# Shaping an antibody Fv against the ferric uptake regulation protein

An arginine projecting from a helix, long enough to offer both a charge and a packing surface, was the most distinctive residue of this site on the ferric uptake regulation protein of Neisseria gonorrhoeae. All structures and binding effects described here were computed, not measured.

Target: MEKFSNIAQLKDSGLKVTGPRLKILDLFEKHAEEHLSAEDVYRILLEEGVEIGVATIYRVLTQFEQAGILQRHHFETGKAVYELDKGDHHDHIVCVKCGEVTEFHNPEIEALQDKIAEENGYRIVDHALYMYGVCSDCQAKGKR

Starting Fv: VH: QITLKESGPTLVKPTQTLTLTCTFSGFSDNVDIVLDSWIRQPPGKALEWLASILNDDLKTYNPSLKSRLTVTKDTSKNQVVLTMTNMDPVDTATYYCARFEPLGRIYWGQGTLVTVSS VL: DIQMTQSPSSLSTSVGDRVTITCRASQDIDDDLAWYQQKPGKAPKLLIYDATKLRSGVASRFSGSGSGTDFTFTISSLQPEDVATYFCQQLFSPHTTFGQGTKLEIK

Backbone model:
């Protein structure tokens, strides 16, 4: 019963259960592999006949990020996007031509990051790695 | 300096079409969400929302006035245009444009009084 | 449509007094409420957004509270320059609506 799971998730996160919060959470679960902007959320809800104001959507997305339900990314190529927080750390490669995002995780990169931090007297508490390139589809179209 | 300025006629005859232009200046181009709105205020009465455009694409209209309203945006000129058909004396009001951005960044123009009379 | 009912419609009080104005929404609007000050012949000036958050550059004597359907705007100590009409606005719906306003005067 996914709807009941979402109600419990909101309460466990300390958030009041509201219609908009349930609808937006359900939307992200249906689009679990996507990165969505606030505009994307508005358009998808509108197509489903759900009328939630842009200000409300932005507030809910912010609250979900603060509660750890969503991760927010502001790639240098565009506007802020959100995805479900899967609990797994992963890094991103962004196509500078089309904006496509590829997720990856490499334990060897993580180990090197830890080693560099230790050699410089730091303990890593958080990090983000963004790479910017040209995806294979854009390369095939002559977009270097 | 961030500004919004409404321009257009201040006197319109009944049945005529009103066209108002809002010109934006001093805004950053890198804001994710921009909601540009037209809102009017009849003398001594509450504000009434007319129309909005999200970024430069999605348009929404007050349902009671939808058949009379058109909103368009020219991003290259930093302008948003409202067209309202079949004006009537009850449409006499101060017309404002406003820009709504995230985190409470809400900006209003100074408004323009439009009088509808013969 | 979401109706915003504001009270009182007018208020006359003294410099230094605490001022309280209320808005009630016809349905739950969470925290999607803004408070504005409007002086004659001028555009609305945003004071409070998200029901409780003070706009940058706005005096700390202004505050907002509430959520859901009942919202309160407070001026902790009225100043002469605060004579104006005050409005609430809901942004929960694409069809944003406004309270009728409270005209604030000094005795």
């Amino acid at each position: 019963m996914e709807k009941f799971s979402n109600i419990a998730q909101l309460k466990d996160s300390g958030l009041k259960v509201t219609g908009p919060r349930l609808k937006i959470l359900d939307l992200f679960e249906k689009h679990a592999e996507e990165h969505l902007s606030a505009e994307d959320v508005y358009r998808i809800l509108l197509e489903e006949g759900v009328e939630i104001g842009v200000a409300t959507i932005y507030r809910v997305l912010t609250q979900f990020e603060q509660a750890g339900i969503l991760q927010r990314h502001h790639f240098e190529t565009g506007k802020a996007v959100y995805e479900l927080d899967k609990g797994d750390h992963h890094d991103h490669i962004v196509c500078v031509k089309c904006g496509e995002v590829t997720e990856f995780h490499n334990p060897e990169i993580e180990a090197l990051q830890d080693k560099i931090a230790e050699e410089n007297g730091y303990r890593i508490v958080d990090h983000a790695l963004y790479m910017y390139g040209v995806c294979s589809d854009c390369q095939a179209k002559g977009k270097r | 300096q961030i500004t919004l300025k409404e321009s257009g006629p201040t006197l319109v005859k009944p049945t005529q079409t009103l066209t108002l232009t809002c010109t934006f200046s001093g805004f950053s181009d890198n804001v994710d969400i921009v909601l540009d709105s037209w809102i009017r205020q009849p003398p001594g009465k509450a504000l009434e929302w007319l129309a909005s455009i999200l970024n430069d694409d999605l348009k929404t209209y007050n349902p009671s006035l939808k058949s009379r309203l058109t909103v368009t945006k020219d991003t290259s000129k930093n302008q948003v245009v409202l067209t309202m058909t079949n004006m009537d004396p009850v449409d006499t009001a101060t017309y404002y444009c406003a820009r709504f951005e995230p985190l409470g960044r809400i900006y209003w123009g100074q408004g323009t009084l439009v009088t509808v009379s013969s | 449509d979401i109706q915003m009912t504001q009270s009182p419609s007018s208020l006359s009080t003294s410099v230094g007094d605490r001022v309280t104005i209320t808005c009630r929404a016809s349905q739950d609007i969470d925290d999607d409420l803004a408070w504005y000050q409007q002086k004659p012949g001028k555009a609305p000036k945003l004071l409070i957004y998200d029901a409780t958050k003070l706009r940058s550059g706005v005096a700390s004597r202004f505050s907002g509270s509430g959520s859901g359907t009942d919202f309160t705007f407070t001026i902790s100590s009225l100043q002469p320059e605060d004579v104006a009409t005050y409005f609430c606005q809901q942004l929960f719906s694409p069809h944003t609506t406004f309270g009728q306003g409270t005209k604030l005067e000094i005795k």

Numbering runs sequentially along each chain, not by an antibody scheme, and residues without a chain label are the target's. At the start, light-chain aspartates paired with that arginine, R59, and with R21, while the heavy chain covered E39, Y42, V54 and Y58. Each trial modified the incumbent, the best design so far.

1. The binder was modified through light-chain D32→Y and D50→W, and its predicted affinity fell. Both aspartates had formed salt bridges with target R59, and light-chain D32 had also hydrogen-bonded to T56. The variant could not be placed reliably, but removing the negative charge around the arginine was a plausible cause.

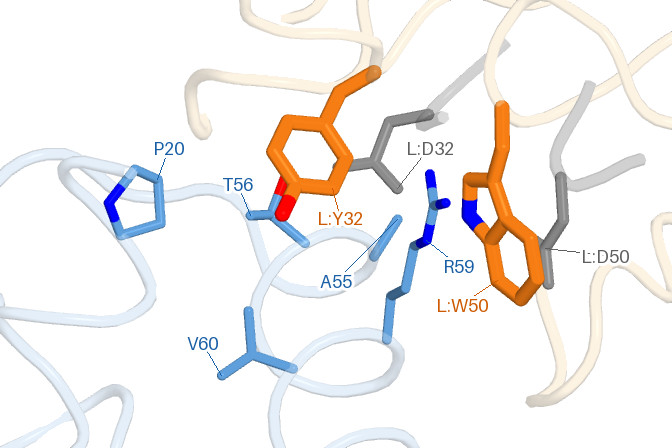
Light-chain D32→Y and D50→W are shown near T56 and R59, with old side chains gray, new ones orange and target residues blue. The close-ups each come from a single predicted structure, whose polar contacts are dashed; a bond that most other predictions lack is treated as absent in the text.

2. Our model estimated that light-chain D30→W and S93→T diminished binding. The aspartate had paired with target R21, which tryptophan cannot do, while the serine had only grazed G53. With no dependable pose, the loss could not be assigned to either substitution.

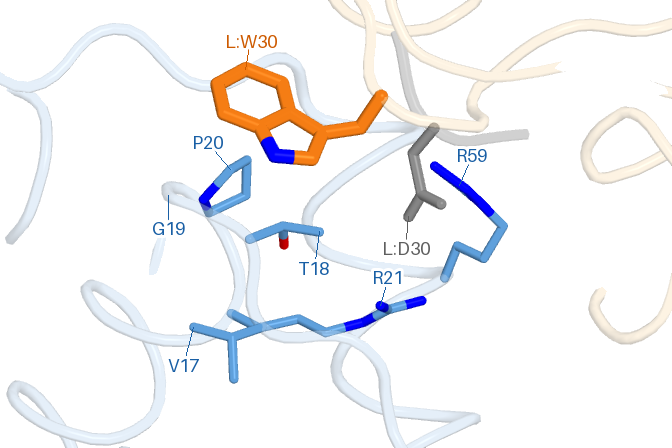
Light-chain D30→W is shown near target P20, R21 and R59.

3. Heavy-chain D32→E versus the incumbent: predicted to be weaker. This CDR-H1 aspartate had rested against target A80. Glutamate keeps the charge and adds a methylene, so length may have mattered in this background, although the new pose was too uncertain to show how.

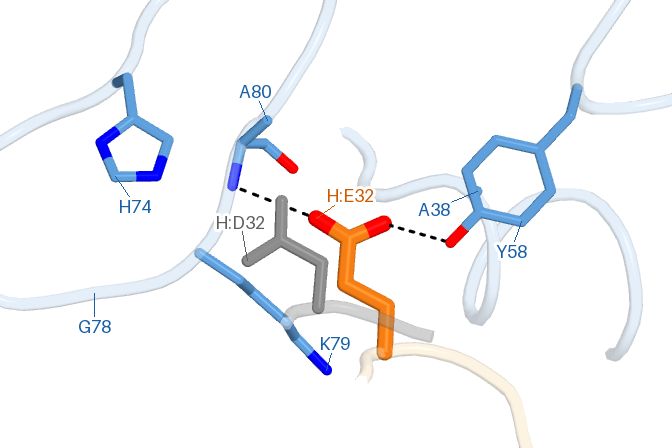
Heavy-chain D32→E is shown near target Y58, H74 and A80.

4. According to the prediction, heavy-chain D56→E made the binder no better or worse at holding the target. Neither acid made a lasting contact from this CDR-H2 position. Elsewhere, light-chain D30 lost its salt bridge to target R21 without evident cost. The incumbent stayed.

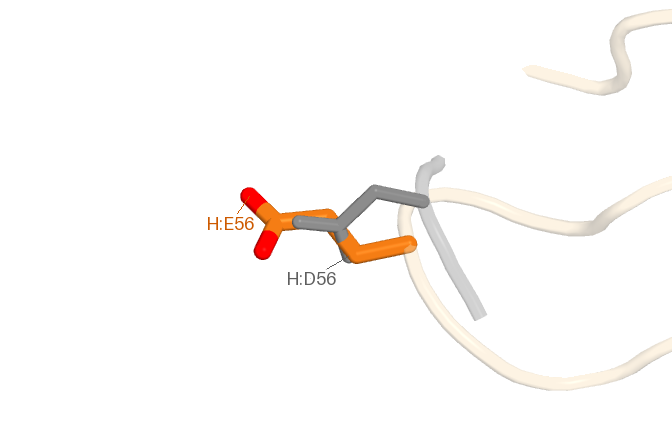
Heavy-chain D56→E is shown with no target residue close enough to draw.

5. Of the incumbent and the variant with heavy-chain D32→Y and L103→I, the better predicted binder was the incumbent, by far. The aspartate had touched target A80, whereas the leucine had no regular partner. A bulky ring replacing a small acid was the likelier problem, but no trustworthy pose emerged to separate the effects.

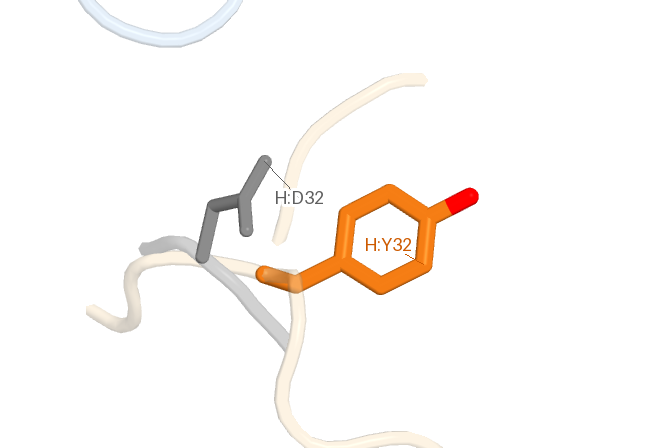
Heavy-chain D32→Y is shown with the old binder laid onto the new pose and no target residue in range.

6. Heavy-chain P102→G with light-chain D32→I was predicted to improve binding greatly, and both were carried forward. Glycine gave up most of the proline's contact with target Y58. Isoleucine exchanged the aspartate's hydrogen bond to T56 and salt bridge to R59 for packing against A55 and R59. Meanwhile, light-chain D31 paired with the arginine, and heavy-chain F100 settled onto target V54 and A55. A more flexible CDR-H3 and a more nonpolar CDR-L1 may have fitted this helix better, though neither substitution was tested alone.

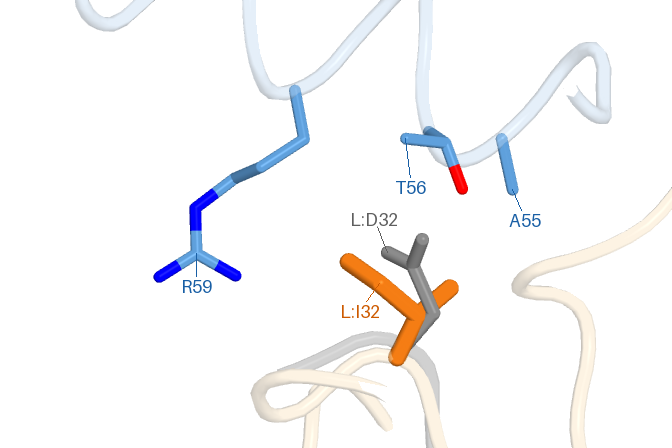
Light-chain D32→I is shown beside target A55, T56 and R59.

7. Through heavy-chain L54→N and N55→R the binder was modified, and its predicted affinity rose. The leucine had lain against target E39 and Y42, and its replacement kept only E39. Arginine turned a hydrogen bond with E39 into a salt bridge and also leaned on K79. The heavy-chain V34 backbone gained a hydrogen bond to E39, and heavy-chain D32 gained one to Y82. Better polar pairing around the glutamate plausibly helped, and both substitutions were kept.

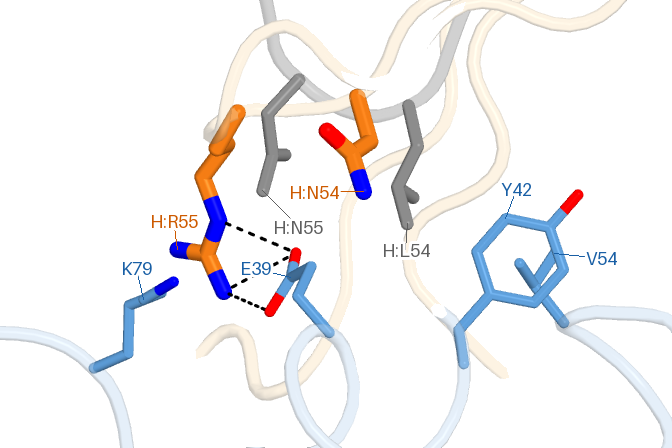
Heavy-chain L54→N and N55→R are shown near target E39, Y42 and K79.

8. Our model estimated that heavy-chain D32→E and light-chain F92→D left binding about unchanged, so neither was kept. Glutamate preserved the contacts that the aspartate now made with target Y58, R72 and Y82. Removing the phenylalanine ring cost packing on P20 and T56, but the backbone hydrogen bonds to G53 and T56 survived, and a new side-chain bond to T56 perhaps compensated.

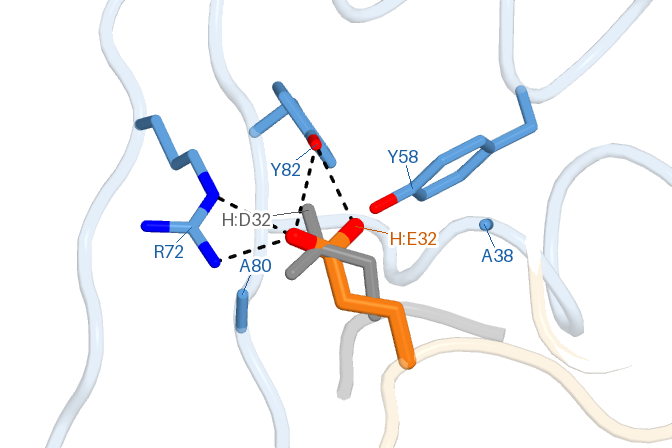
Heavy-chain D32→E is shown among target Y58, R72, A80 and Y82.

9. Heavy-chain N30→T with light-chain D31→F versus the incumbent: equivalent in the prediction, and not adopted. Threonine stayed against target H74 but lost the asparagine's hydrogen bond. Phenylalanine replaced a salt bridge to R59 with packing. Aromatic rings can lie favorably against arginine, which may have offset the lost charge.

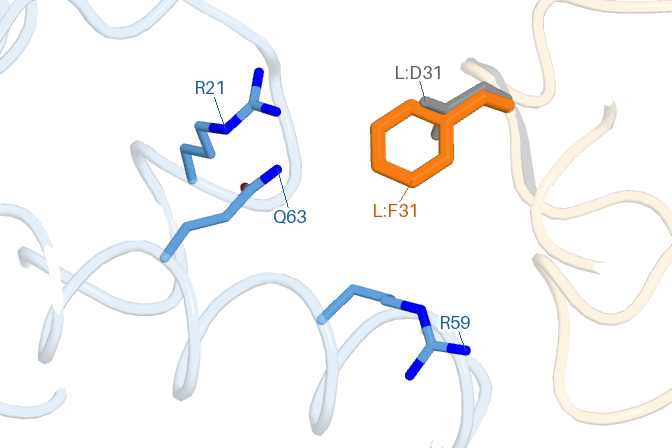
Light-chain D31→F is shown near target R21, R59 and Q63.

10. According to the prediction, heavy-chain T60→Y neither tightened nor loosened the binder's hold. Threonine had only brushed target Y42 and L46, whereas tyrosine packed against Y42. Contacts were both gained and lost elsewhere, so the extra surface apparently brought no net benefit, and threonine stayed.

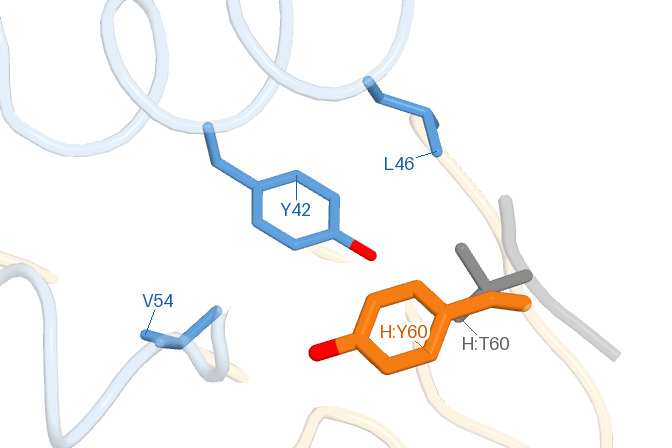
Heavy-chain T60→Y is shown near target Y42, L46 and V54.

11. Between the incumbent and the variant with heavy-chain I33→K and light-chain P94→N, the incumbent was expected to bind better. Isoleucine had nestled among target A38, E39, V54 and Y58. In a shifted pose, lysine reached E65 for a salt bridge but also approached the positive R72. Asparagine traded the proline's packing on E51 and I52 for hydrogen bonds to Y42 and the V54 backbone. The new polar contacts seemingly did not repay the lost fit.

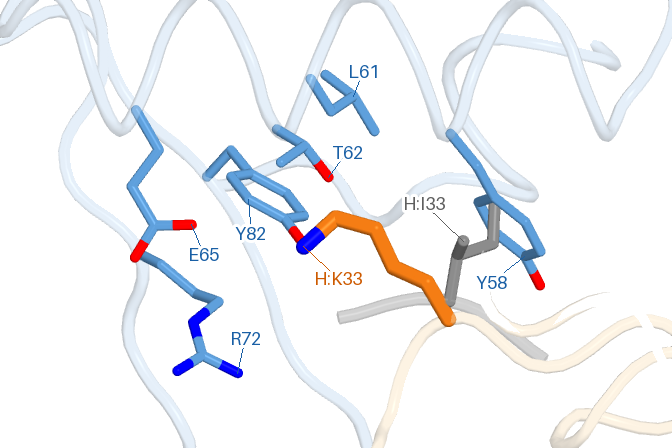
Heavy-chain I33→K is shown near target Y58, E65 and R72, with the old binder laid onto the new pose.

12. Light-chain L91→T and P94→V were predicted to make no real difference to binding, and the incumbent remained. Leucine had packed against target A55, which the shorter threonine scarcely reached. Valine, which has the amide hydrogen that proline lacks, formed a backbone-to-backbone hydrogen bond with E51. A small loss and a small gain may have cancelled.

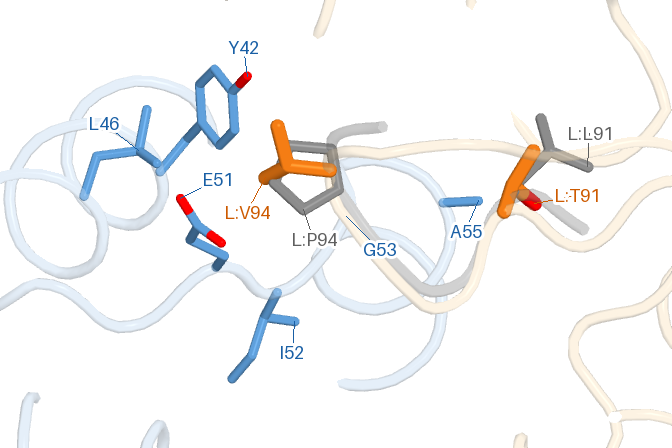
Light-chain L91→T and P94→V are shown near target E51, G53 and A55.

13. The binder was modified through heavy-chain L103→V, and its computed affinity held steady. The leucine by now lay against target Y58, and valine did the same. A smaller aliphatic side chain therefore seemed sufficient, but offered no reason to replace leucine.

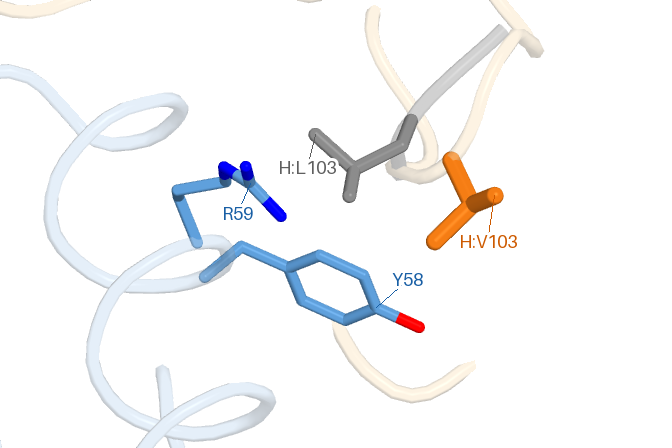
Heavy-chain L103→V is shown beside target Y58 and R59.

14. Our model estimated that heavy-chain D32→E, alone on this incumbent, did not appreciably change binding. Both acids packed against target Y58, paired with R72 and hydrogen-bonded to Y82, and aspartate was retained. The same substitution had been unfavorable in trial 3, before these contacts formed, suggesting that tolerance depended on the surrounding interface.

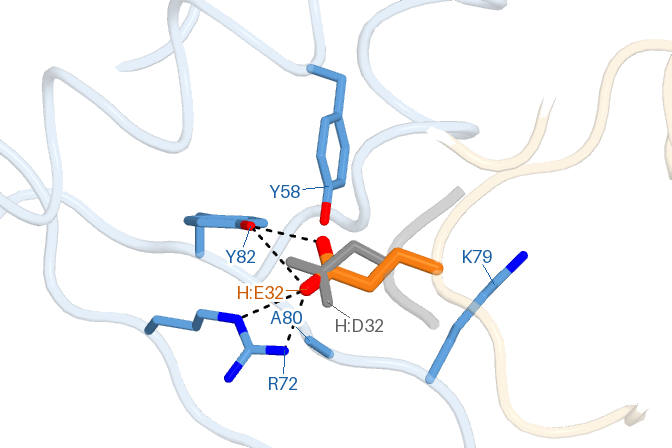
Heavy-chain D32→E is shown near target Y58, R72 and Y82.

15. Heavy-chain L103→Y with light-chain I32→T versus the incumbent: predicted to be far weaker. Tyrosine met target T62 instead of Y58. Threonine kept the isoleucine's contact with R59 but lost A55 and T56, and the pose moved. Both substitutions put hydroxyl groups where aliphatic side chains had met the helix, so either could have spoiled the fit.

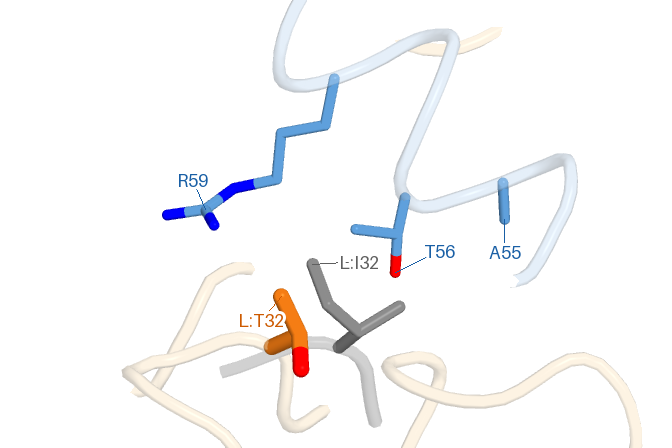
Light-chain I32→T is shown beside target A55, T56 and R59.

16. According to the prediction, heavy-chain F100→L and L103→G made the binder much worse at holding the target. Phenylalanine had covered target V54 and A55, while its replacement merely skimmed A55. Glycine left no side chain to meet Y58. The binder shifted, and heavy-chain D32 lost Y58, R72 and Y82, suggesting that CDR-H3 packing had also held the neighboring loop in position.

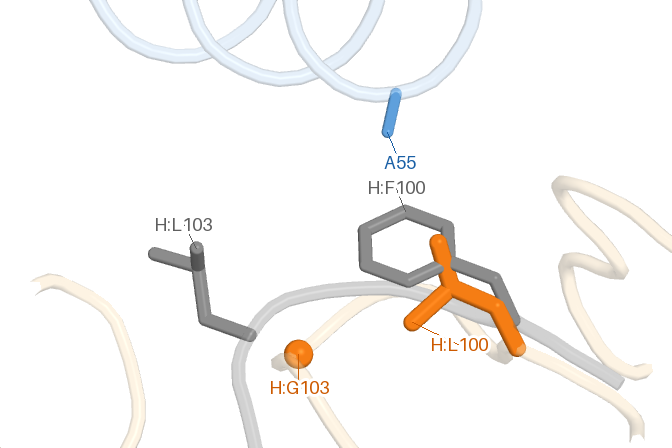
Heavy-chain F100→L and L103→G are shown near target A55, with the old binder laid onto the new pose.

17. Of the incumbent and the variant with heavy-chain N30→Q and light-chain S93→Y, the better modelled binder was narrowly the incumbent. Glutamine lost the asparagine's hydrogen bond and packing with target H74. Tyrosine, like serine, hardly touched E51 and G53. Looser contact with the histidine may have contributed, although other contacts changed too.

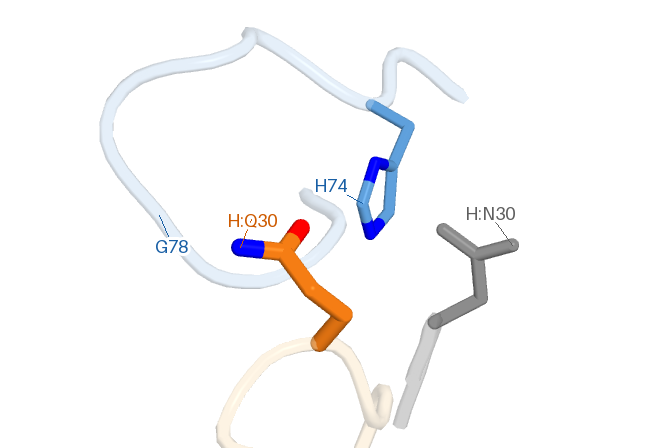
Heavy-chain N30→Q is shown near target H74 and G78, with the old binder laid onto the new pose.

18. Light-chain P94→V was predicted to improve binding slightly, and it was kept. Valine gave up the proline's packing on target I52 and G53, but stayed against E51 and made a backbone hydrogen bond with it. Unlike in trial 12, light-chain L91 was intact, which suggested that its replacement had masked this small gain.

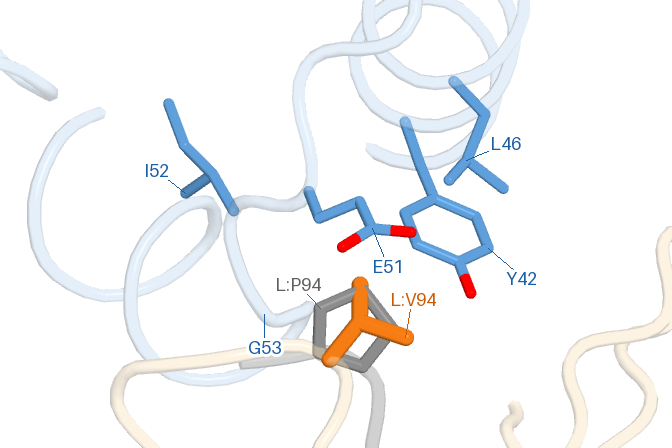
Light-chain P94→V is shown near target E51, I52 and G53.

The best design overall carried heavy-chain L54→N, N55→R and P102→G with light-chain D32→I and P94→V. It was predicted to bind far better than the starting Fv, with a confidently modelled interface.

Final Fv: VH: QITLKESGPTLVKPTQTLTLTCTFSGFSDNVDIVLDSWIRQPPGKALEWLASINRDDLKTYNPSLKSRLTVTKDTSKNQVVLTMTNMDPVDTATYYCARFEGLGRIYWGQGTLVTVSS VL: DIQMTQSPSSLSTSVGDRVTITCRASQDIDDILAWYQQKPGKAPKLLIYDATKLRSGVASRFSGSGSGTDFTFTISSLQPEDVATYFCQQLFSVHTTFGQGTKLEIK

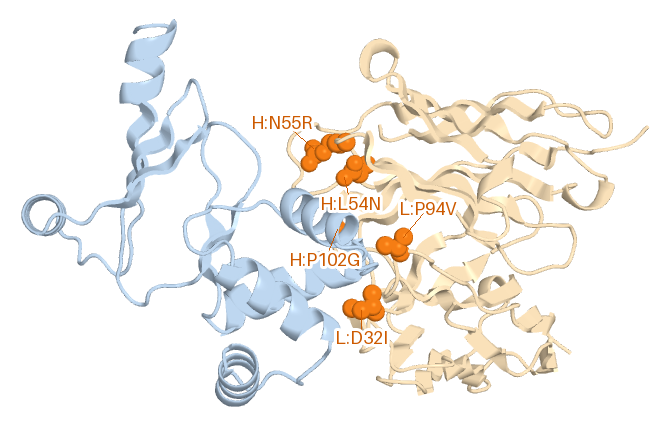
The final complex is shown with the target pale blue, the binder pale orange and side chains that differ from the start as orange spheres.

The predictions favored a nonpolar center over target V54, A55, Y58 and the stem of R59. It was built from a ring at heavy-chain F100 and aliphatic side chains at heavy-chain I33 and L103 (or valine) and light-chain I32 and L91, alongside the flexible heavy-chain G102.

Around that center, they favored complementary charges: an acid at heavy-chain position 32 for target R72, heavy-chain R55 (introduced with heavy-chain N54) for E39, and light-chain acids facing R21 and R59, though not every salt bridge was needed. At light-chain positions 92 and 94, backbone hydrogen bonds to target G53, T56 and E51 seemed to matter more than side-chain bulk, with valine slightly preferred to proline at 94.

The changes to avoid, inferred from paired substitutions, were stripping bulk from CDR-H3 positions 100 and 103 together, putting charged or polar side chains into the center, and placing large aromatics at heavy-chain position 32 or light-chain positions 30, 32 and 50.